Q: How does a binder grip a site where greasy side chains sit among backbone groups that need hydrogen-bond partners? The target is a bacterial ASCH domain-containing protein, and the binder is a nanobody, each numbered sequentially along its chain.

Target: MNHLAIFTDSAIKDIFSGKKTIDSRFSLKRIPPFARVSSGDLVYIKKSGGKIMGQFKVKSVIFFDNLNEELFTKIKRDYNKYIKADKYFWNDHLESKYGTLMFISEVQPVLFPIYIEKRDRRPWVLLDDLKVVRHG

Starting nanobody: QVQLQESGGGLVQAGGSLRLSCAASGFTVSTADMGWYRQAPGKEREFVAAIYSDGDTNYADSVKGRFTISRDNAKNTVYLQMNSLKPEDTAVYYCAASRIRGSLLKGYWGQGTQVTVSS

Predicted structure:
């Protein structure tokens, strides 16, 4: 399964430098990547504004169903050194019910940035639904 | 086995022209994003030009209007036509390819060709 996801500029920098080794996605509803991503899946890294910057492989995944504040705080404490998210990220997602931790491997930057002609602003999409990879 | 072989570099006077060639083997150039980077001594490798699989092109601001990237699918070759050359264009020029095989992103580099622009 292939995915397309939006990352902040700082997250992209931290992924390519190897500082960010876990990507975390939290939500109030059961939406991708929760329960829709598996080990071995490929994630295309999209910058806000539609530019594809690279790709990583999902090494392993942890799902959290029915999060509460106590468990959420424990995830932050145990994993943020690998997630590299700021306090605003954690505050904004405090009330989330679903969580996905994806362990990042095999990071590959693109050599020539790919512009996406189709505008999809969803933060995480399954590629079978979009065909957003312009070259290939 | 993917290979990229650059040619056409050399010494040229300022204001002159050169055409670089990148012959590809192991894949079809029209299925890849192809392009050129350059690296001057003591500097980081920098983007010059790209031709995408769909035919769109992109250029660094420093070369727009002077350089033209093109592709010959029959020869499986990408070209960089460099006109109005300046001493600051002096660098090793690298051909590069970015491919997607079964959704896996792969990047490839050539060995480089020296371009020297004398004042």
């Amino acid at each position: 399964m292939n995915h397309l996801a939006i990352f902040t500029d700082s997250a992209i920098k931290d992924i390519f430098s190897g500082k960010k080794t876990i990507d975390s996605r939290f939500s109030l509803k059961r939406i991708p990547p929760f329960a829709r991503v598996s080990s071995g899946d490929l994630v295309y890294i999209k910058k806000s504004g539609g530019k594809i910057m690279g790709q990583f492989k999902v090494k392993s995944v942890i799902f959290f169903d029915n999060l509460n504040e106590e468990l959420f705080t424990k995830i932050k404490r145990d994993y943020n050194k690998y997630i590299k998210a700021d306090k605003y990220f954690w505050n904004d997602h405090l009330e989330s019910k679903y969580g996905t931790l994806m362990f990042i491997s095999e990071v590959q930057p693109v050599l020539f940035p790919i512009y996406i002609e189709k505008r999809d602003r969803r933060p995480w999409v399954l590629l079978d639904d979009l065909k957003v990879v312009r070259h290939g | 086995q993917v290979q990229l072989q650059e040619s056409g570099g050399g010494l040229v006077q300022a204001g002159g022209s050169l055409r670089l060639s990148c012959a590809a083997s192991g894949f079809t150039v029209s299925t890849a994003d192809m392009g050129w980077y350059r690296q001057a001594p003591g500097k980081e490798r920098e983007f010059v030009a790209a031709i995408y699989s769909d035919g769109d092109t992109n250029y660094a601001d420093s070369v727009k209007g002077r350089f033209t990237i093109s592709r010959d699918n029959a020869k499986n070759t990408v070209y960089l036509q460099m006109n109005s050359l300046k001493p600051e264009d002096t660098a090793v020029y690298y051909c590069a390819a970015s491919r997607i095989r079964g959704s896996l992103l792969k990047g490839y580099w050539g060995q480089g060709t020296q371009v020297t622009v004398s004042s």

A: It has to cover the nonpolar surface while satisfying the polar groups it takes away from water. None of these binders has been made or assayed; structures and binding effects alike are predictions.

At the start, the binder's Tyr37, Phe47, Ala50, Tyr52 and Ala96 surround Phe112 on a target loop, and its Trp109 lies against target Leu111. Its third binding loop, CDR3, reaches the target's strands through Ser103, Leu104 and Leu105. Each mutant is compared with the parent, the best design so far.

Q: Is Ser98Ala in the binder favourable or unfavourable for binding?

A: Unfavourable, by prediction. Ser98 in CDR3 only grazes target Leu111 and Phe112, and the mutant has no reliable pose. Alanine removes the hydroxyl, so polarity may matter here, though these light contacts do not establish that.

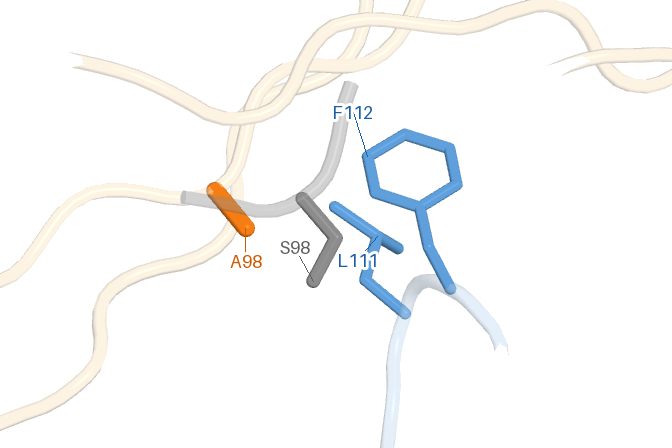
Ser98Ala beside target Leu111 and Phe112, with the old side chain gray, the new one orange and target residues blue. Throughout, dashed lines are the polar contacts of just the one model drawn; some don't hold up in repeat predictions, and the text doesn't count them.

Q: Would Ser53Asn outcompete the parent for the target?

A: Plausibly not; they are predicted to be evenly matched. Ser53 in CDR2 has no steady contact, and asparagine merely brushes target Arg134 and His135, apparently adding little. The parent stays.

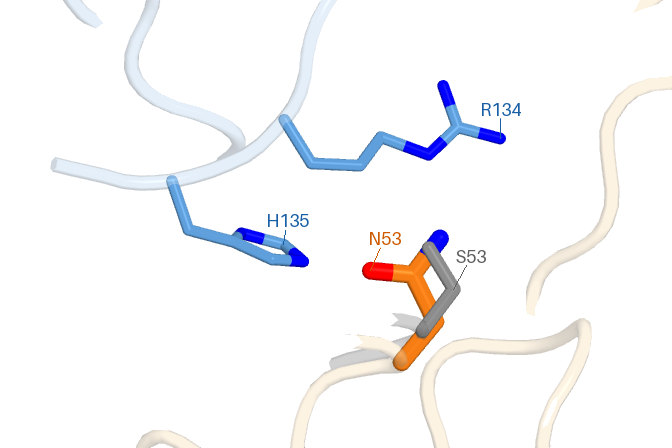
Ser53Asn near target Arg134 and His135.

Q: Would Tyr52Asp disrupt binding?

A: Yes, modelled binding is disrupted. Tyr52 in CDR2 rests against target Phe112 and hydrogen-bonds to the backbone of Pro113. The mutant cannot be placed with confidence, probably because a short, charged aspartate replaces neither the ring's surface nor the hydroxyl's reach.

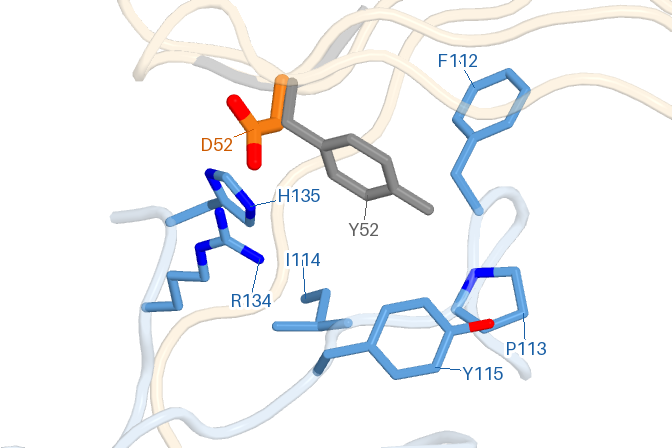
Tyr52Asp laid onto the parent's pose, near target Phe112, Pro113 and Arg134.

Q: How would you characterise the impact of Ser98Tyr on the bound state?

A: The computed bound state is destabilised. Serine's light touch on target Leu111 and Phe112 gives way to an uncertain pose. Tyrosine keeps a hydroxyl, but carries it on a rigid ring that may fit poorly against this loop.

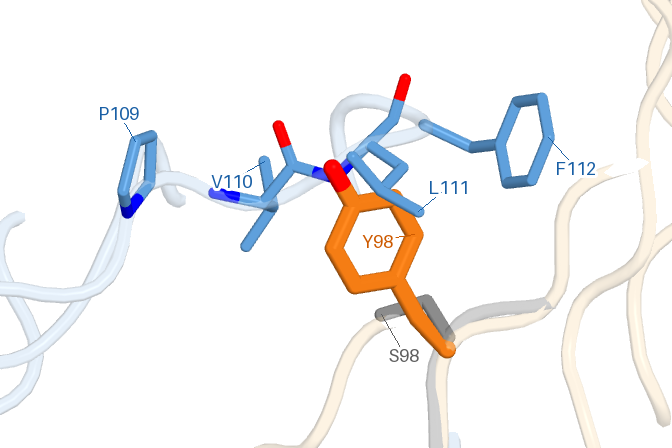
Ser98Tyr laid onto the parent's pose, beside target Pro109 through Phe112.

Q: Is binding gained or reduced with Gly107Tyr?

A: Reduced, in the prediction. Gly107 in CDR3 just reaches target Leu111, and no dependable arrangement emerges with tyrosine. The ring may be awkward to accommodate, but the contacts leave the cause open.

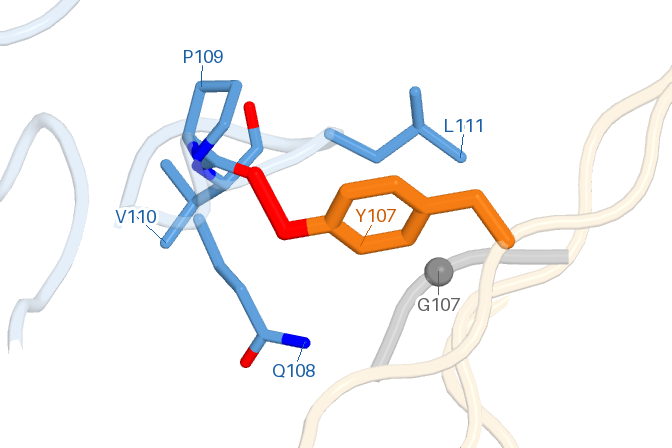
Gly107Tyr beside target Gln108 through Leu111.

Q: Is Ser53Trp favourable or unfavourable?

A: It is predicted to be unfavourable. Serine has no lasting target contact to lose, and the mutant's placement is unclear, so contacts do not explain this. Since asparagine is tolerated, tryptophan's bulk is a possible cause.

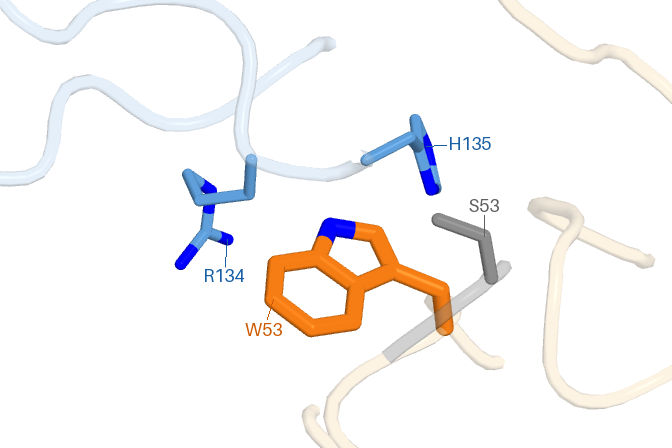
Ser53Trp near target Arg134 and His135.

Q: Would Ser98Ile outcompete the parent?

A: No, it is expected to lose. Where serine skims target Leu111 and Phe112, isoleucine yields no trustworthy pose. Those neighbours are greasy, yet a branched hydrocarbon seems not to suit them, perhaps because it offers their backbone no hydrogen bond.

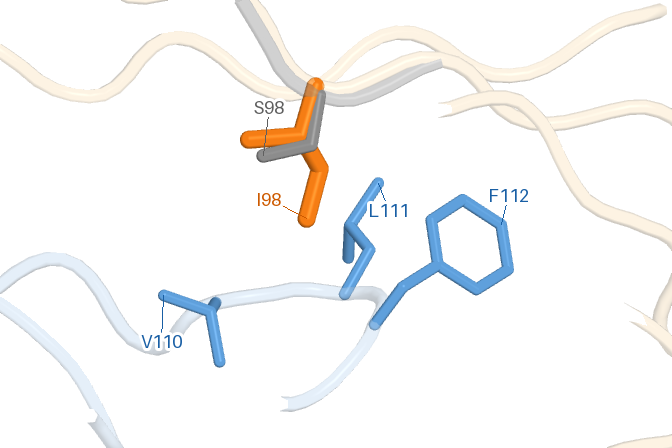
Ser98Ile laid onto the parent's pose, beside target Val110, Leu111 and Phe112.

Q: Would Ser98Trp/Leu105Phe disrupt binding?

A: Yes, predicted binding suffers. Besides enlarging position 98, this replaces the binder's Leu105, which nestles against target Gly54, Gln55, Gln108 and Val110 and makes a backbone hydrogen bond to Gln55. Either aromatic could spoil the fit, but the pose is unresolved and neither edit can be blamed alone.

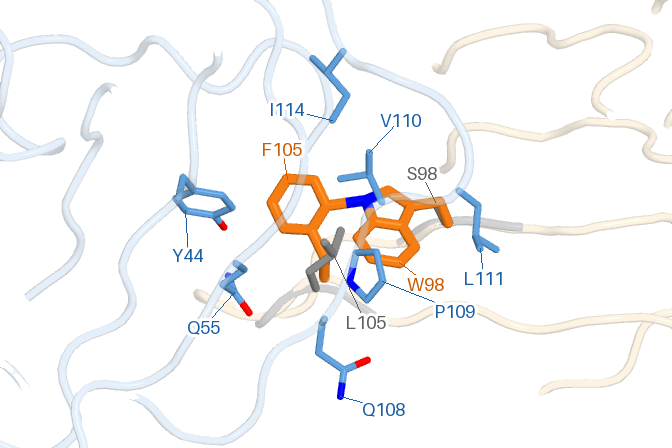
Ser98Trp/Leu105Phe laid onto the parent's pose, near target Gln55, Gln108, Val110 and Leu111.

Q: What does Gly35Arg do to the bound state?

A: It destabilises the modelled complex. Gly35 in CDR1 lies at the edge of target Phe112, and the mutant has no convincing placement. Arginine probably pushes bulk and charge into the binder's pocket for that ring.

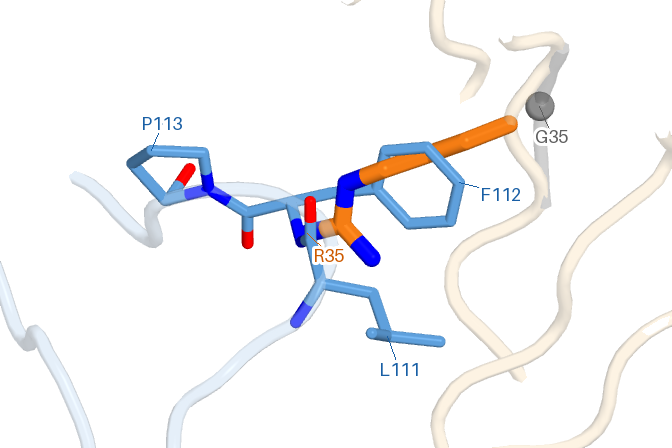
Gly35Arg laid onto the parent's pose, beside target Leu111, Phe112 and Pro113.

Q: Is binding gained or reduced with Gly35Ile?

A: Predicted binding is reduced. Glycine's faint contact with target Phe112 again gives way to an unsettled pose. Isoleucine is uncharged, so lack of room is the simpler inference for both substitutions.

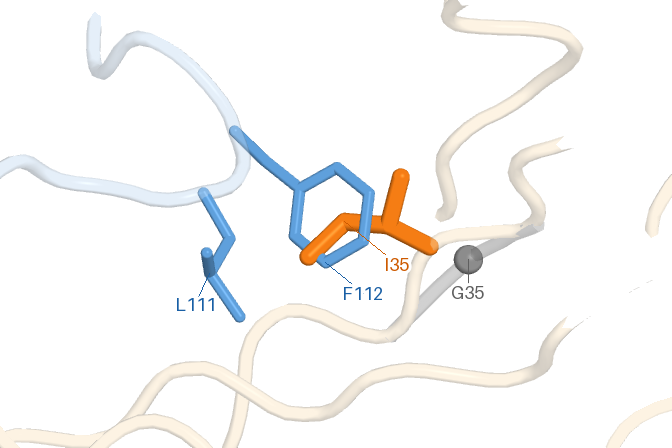
Gly35Ile laid onto the parent's pose, beside target Leu111 and Phe112.

Q: Is Gly107Asn favourable or unfavourable?

A: Strongly favourable in the prediction, and this mutant becomes the parent. Glycine hardly meets target Leu111, whereas asparagine packs against it and hydrogen-bonds to the backbone of target Pro109. A compact amide appears to serve both sides of the loop's chemistry, covering some nonpolar surface while supplying a polar partner.

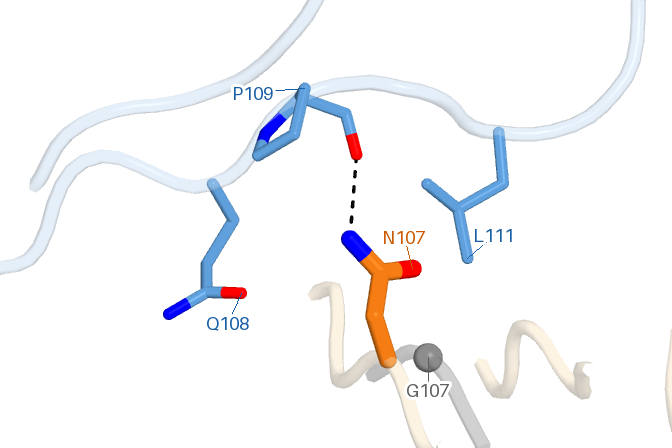
Gly107Asn beside target Gln108, Pro109 and Leu111.

Q: Would Met34Tyr/Leu104Asp outcompete this parent?

A: No, it is predicted to lose by a wide margin. Met34 in CDR1 scarcely contacts target Phe112, while Leu104 in CDR3 leans on target Leu42; the mutant has no secure pose. Aspartate would put charge against that leucine, and tyrosine might disturb the nanobody's own packing. Their effects cannot be separated.

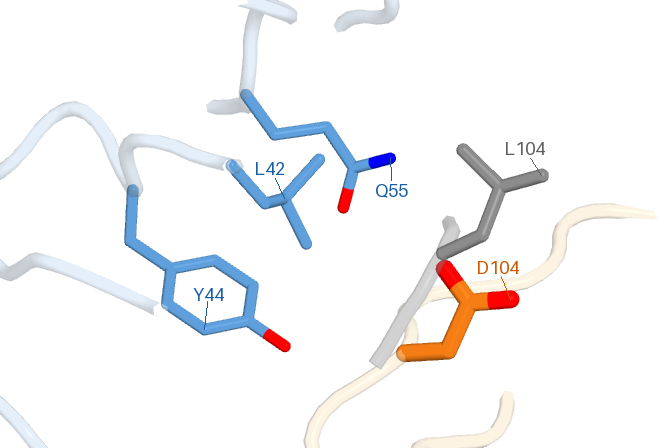
The Leu104Asp edit near target Leu42, Tyr44 and Gln55.

Q: Would Gly102Leu/Asn107Ile disrupt binding?

A: Yes, computed binding is severely disrupted. Isoleucine cannot reproduce the side-chain hydrogen bond from the binder's Asn107 to target Pro109. Gly102, which only brushes target Leu42, may give CDR3 flexibility that leucine removes. No reliable pose remains, and either edit could be responsible.

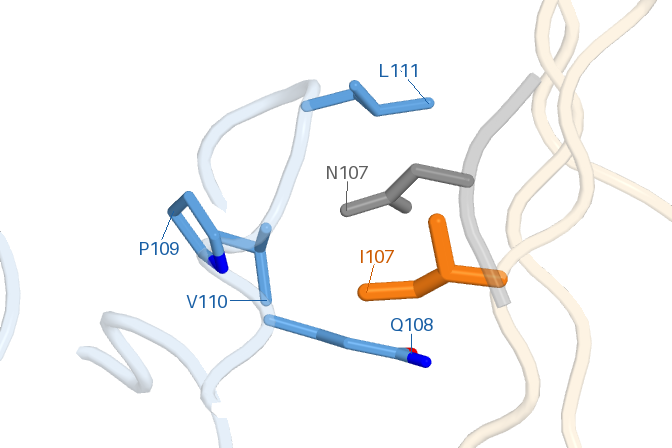
The Asn107Ile edit beside target Gln108 through Leu111.

Q: How would you characterise the impact of Asp54Leu on the bound state?

A: Its predicted stability is essentially unaltered. Asp54 in CDR2 lightly touches target His135 and Gly136, and leucine settles against Gly136. Packing at the very end of the target chain seems to be worth little, and the edit is not kept.

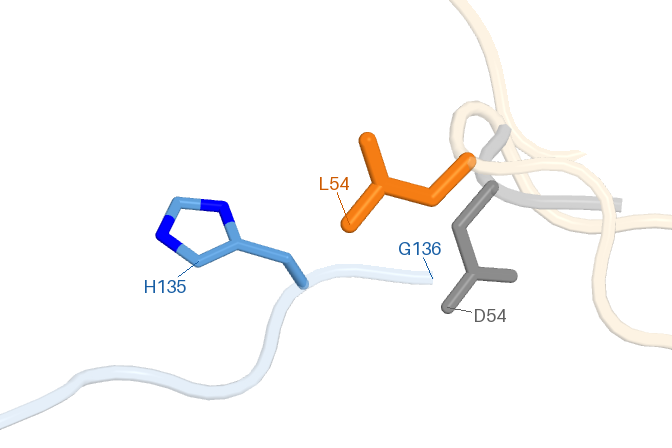
Asp54Leu near target His135 and Gly136.

Q: Is binding gained or reduced with Asp54Ser/Ser98Gln?

A: Gained, by a large predicted margin, and both edits join Asn107 in the parent. Ser54 gives up aspartate's marginal contacts. Ser98 by now packs against target Phe112; glutamine keeps that packing and adds hydrogen bonds to the backbone of target Leu111 and Phe112. Elsewhere, the binder's Leu105 gains contact with target Gly54, and its Asn107 gains a backbone hydrogen bond to target Gln108.

A flexible arm with an amide tip plausibly reaches backbone groups that alanine, isoleucine and the aromatics cannot satisfy. Still, neither edit appears alone, so the gain belongs to the pair.

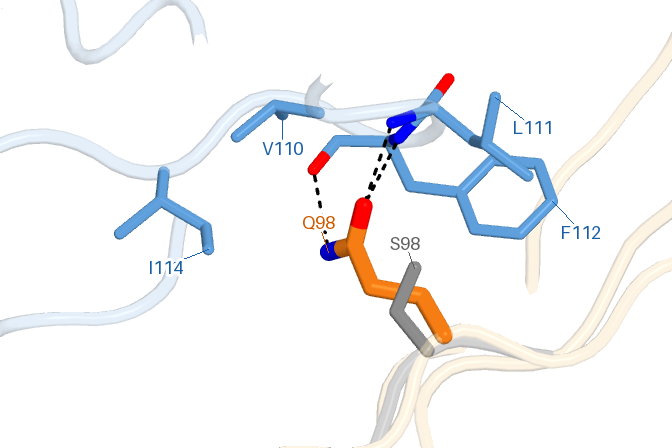
The Ser98Gln edit beside target Val110, Leu111, Phe112 and Ile114.

Q: Is Ser103Gly favourable or unfavourable?

A: Favourable, as modelled, and it is carried forward. Ser103 in CDR3 touches and hydrogen-bonds to target Asn2. Glycine loses that interaction but keeps the backbone hydrogen bonds to target Tyr44 and Gln55. The contacts do not explain the gain; perhaps glycine lets the loop adopt its bound shape with less strain.

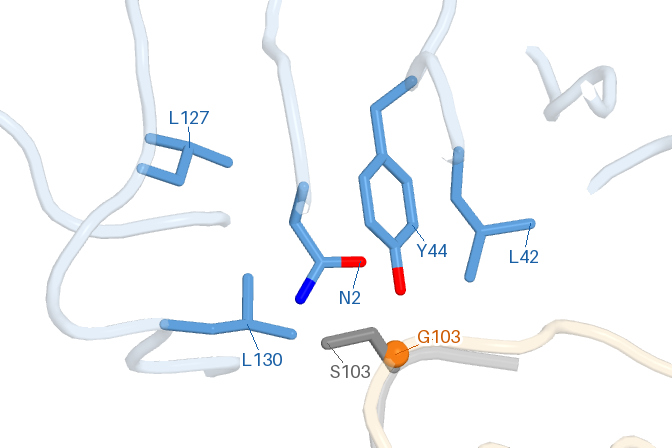
Ser103Gly near target Asn2, Leu42 and Tyr44.

Q: Would Tyr52Leu/Asn107Tyr outcompete the parent?

A: No, it is expected to lose heavily. The binder's Tyr52 lies against target Phe112, Pro113 and Arg134 and bonds to the Pro113 backbone; leucine contacts target Tyr115 instead. Tyrosine at 107 keeps the bond to target Pro109 and packs along Gln108, Val110 and Leu111, but loses asparagine's hydrogen bonds to Gln108.

The binder's Tyr37 also loses its packing with target Leu111, its Gly103 the backbone bond to Gln55, and its Leu105 the contact with Gln108. Together the edits seem to shift the wider interface.

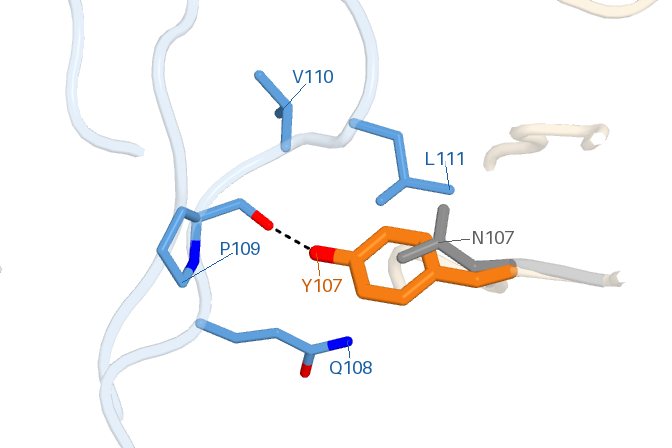
The Asn107Tyr edit beside target Gln108 through Leu111, with the parent laid onto the mutant's pose.

Q: Would Asn107Gly disrupt binding?

A: Yes, predicted binding weakens, so asparagine stays. Glycine loses the hydrogen bonds to target Gln108 and Pro109 and only skims Gln108 and Leu111, while the binder's Tyr37 stops packing against Leu111. This single reversal supports a role for the asparagine side chain in seating the target loop.

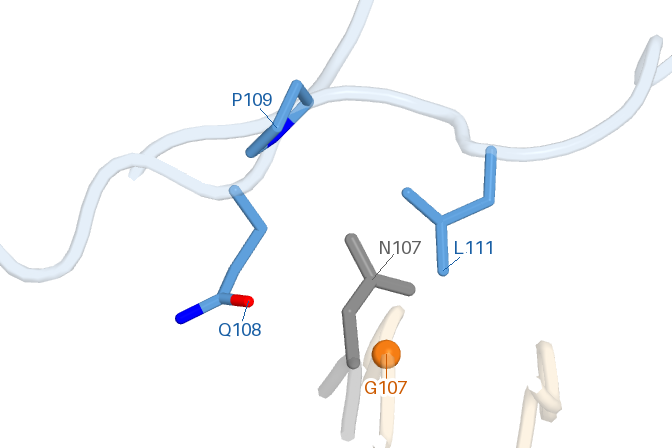
Asn107Gly beside target Gln108, Pro109 and Leu111.

Q: Which design ranks best overall?

A: The one carrying Asp54Ser/Ser98Gln/Ser103Gly/Gly107Asn. It is predicted to bind far better than the start, with a confidently modelled interface.

Final nanobody: QVQLQESGGGLVQAGGSLRLSCAASGFTVSTADMGWYRQAPGKEREFVAAIYSSGDTNYADSVKGRFTISRDNAKNTVYLQMNSLKPEDTAVYYCAAQRIRGGLLKNYWGQGTQVTVSS

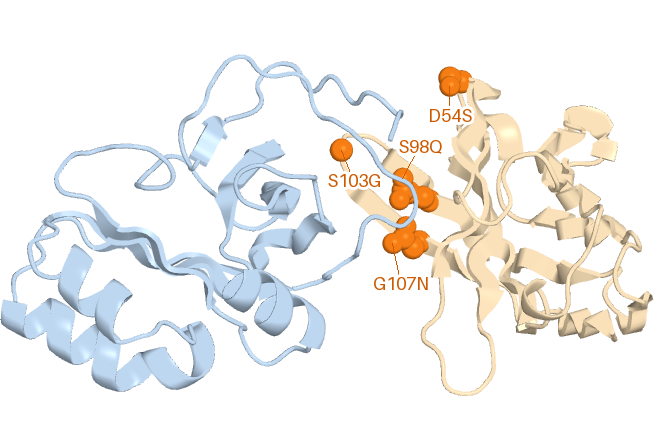
The final complex, with the target pale blue, the binder pale orange and side chains that differ from the start as orange spheres.

Q: What does this target want from a binder?

A: The predictions favour a nonpolar pocket for target Phe112, built from the binder's aromatic Tyr37, Phe47 and Tyr52 and small Ala50 and Ala96, with the tyrosines also bonding to the target backbone. Further hydrophobic cover comes from the binder's Trp109 on target Leu111, Ile100 on Ile114, Leu104 on Leu42 and Leu105 beside Val110. The binder's Asp33 adds a salt bridge to target Arg134.

Alongside that packing, they favour amides that reach the target loop's backbone: asparagine at binder position 107 and, on the evidence of a paired edit, glutamine at 98. Glycine is preferred at 35 and 103, while 54 looks tolerant.

They disfavour bulky residues at binder position 35, aspartate at 52, tryptophan at 53, alanine, isoleucine or tyrosine at 98, and tyrosine or glycine at 107. With the greasy surface already covered, well-placed hydrogen bonds appear to offer more than extra hydrophobic bulk.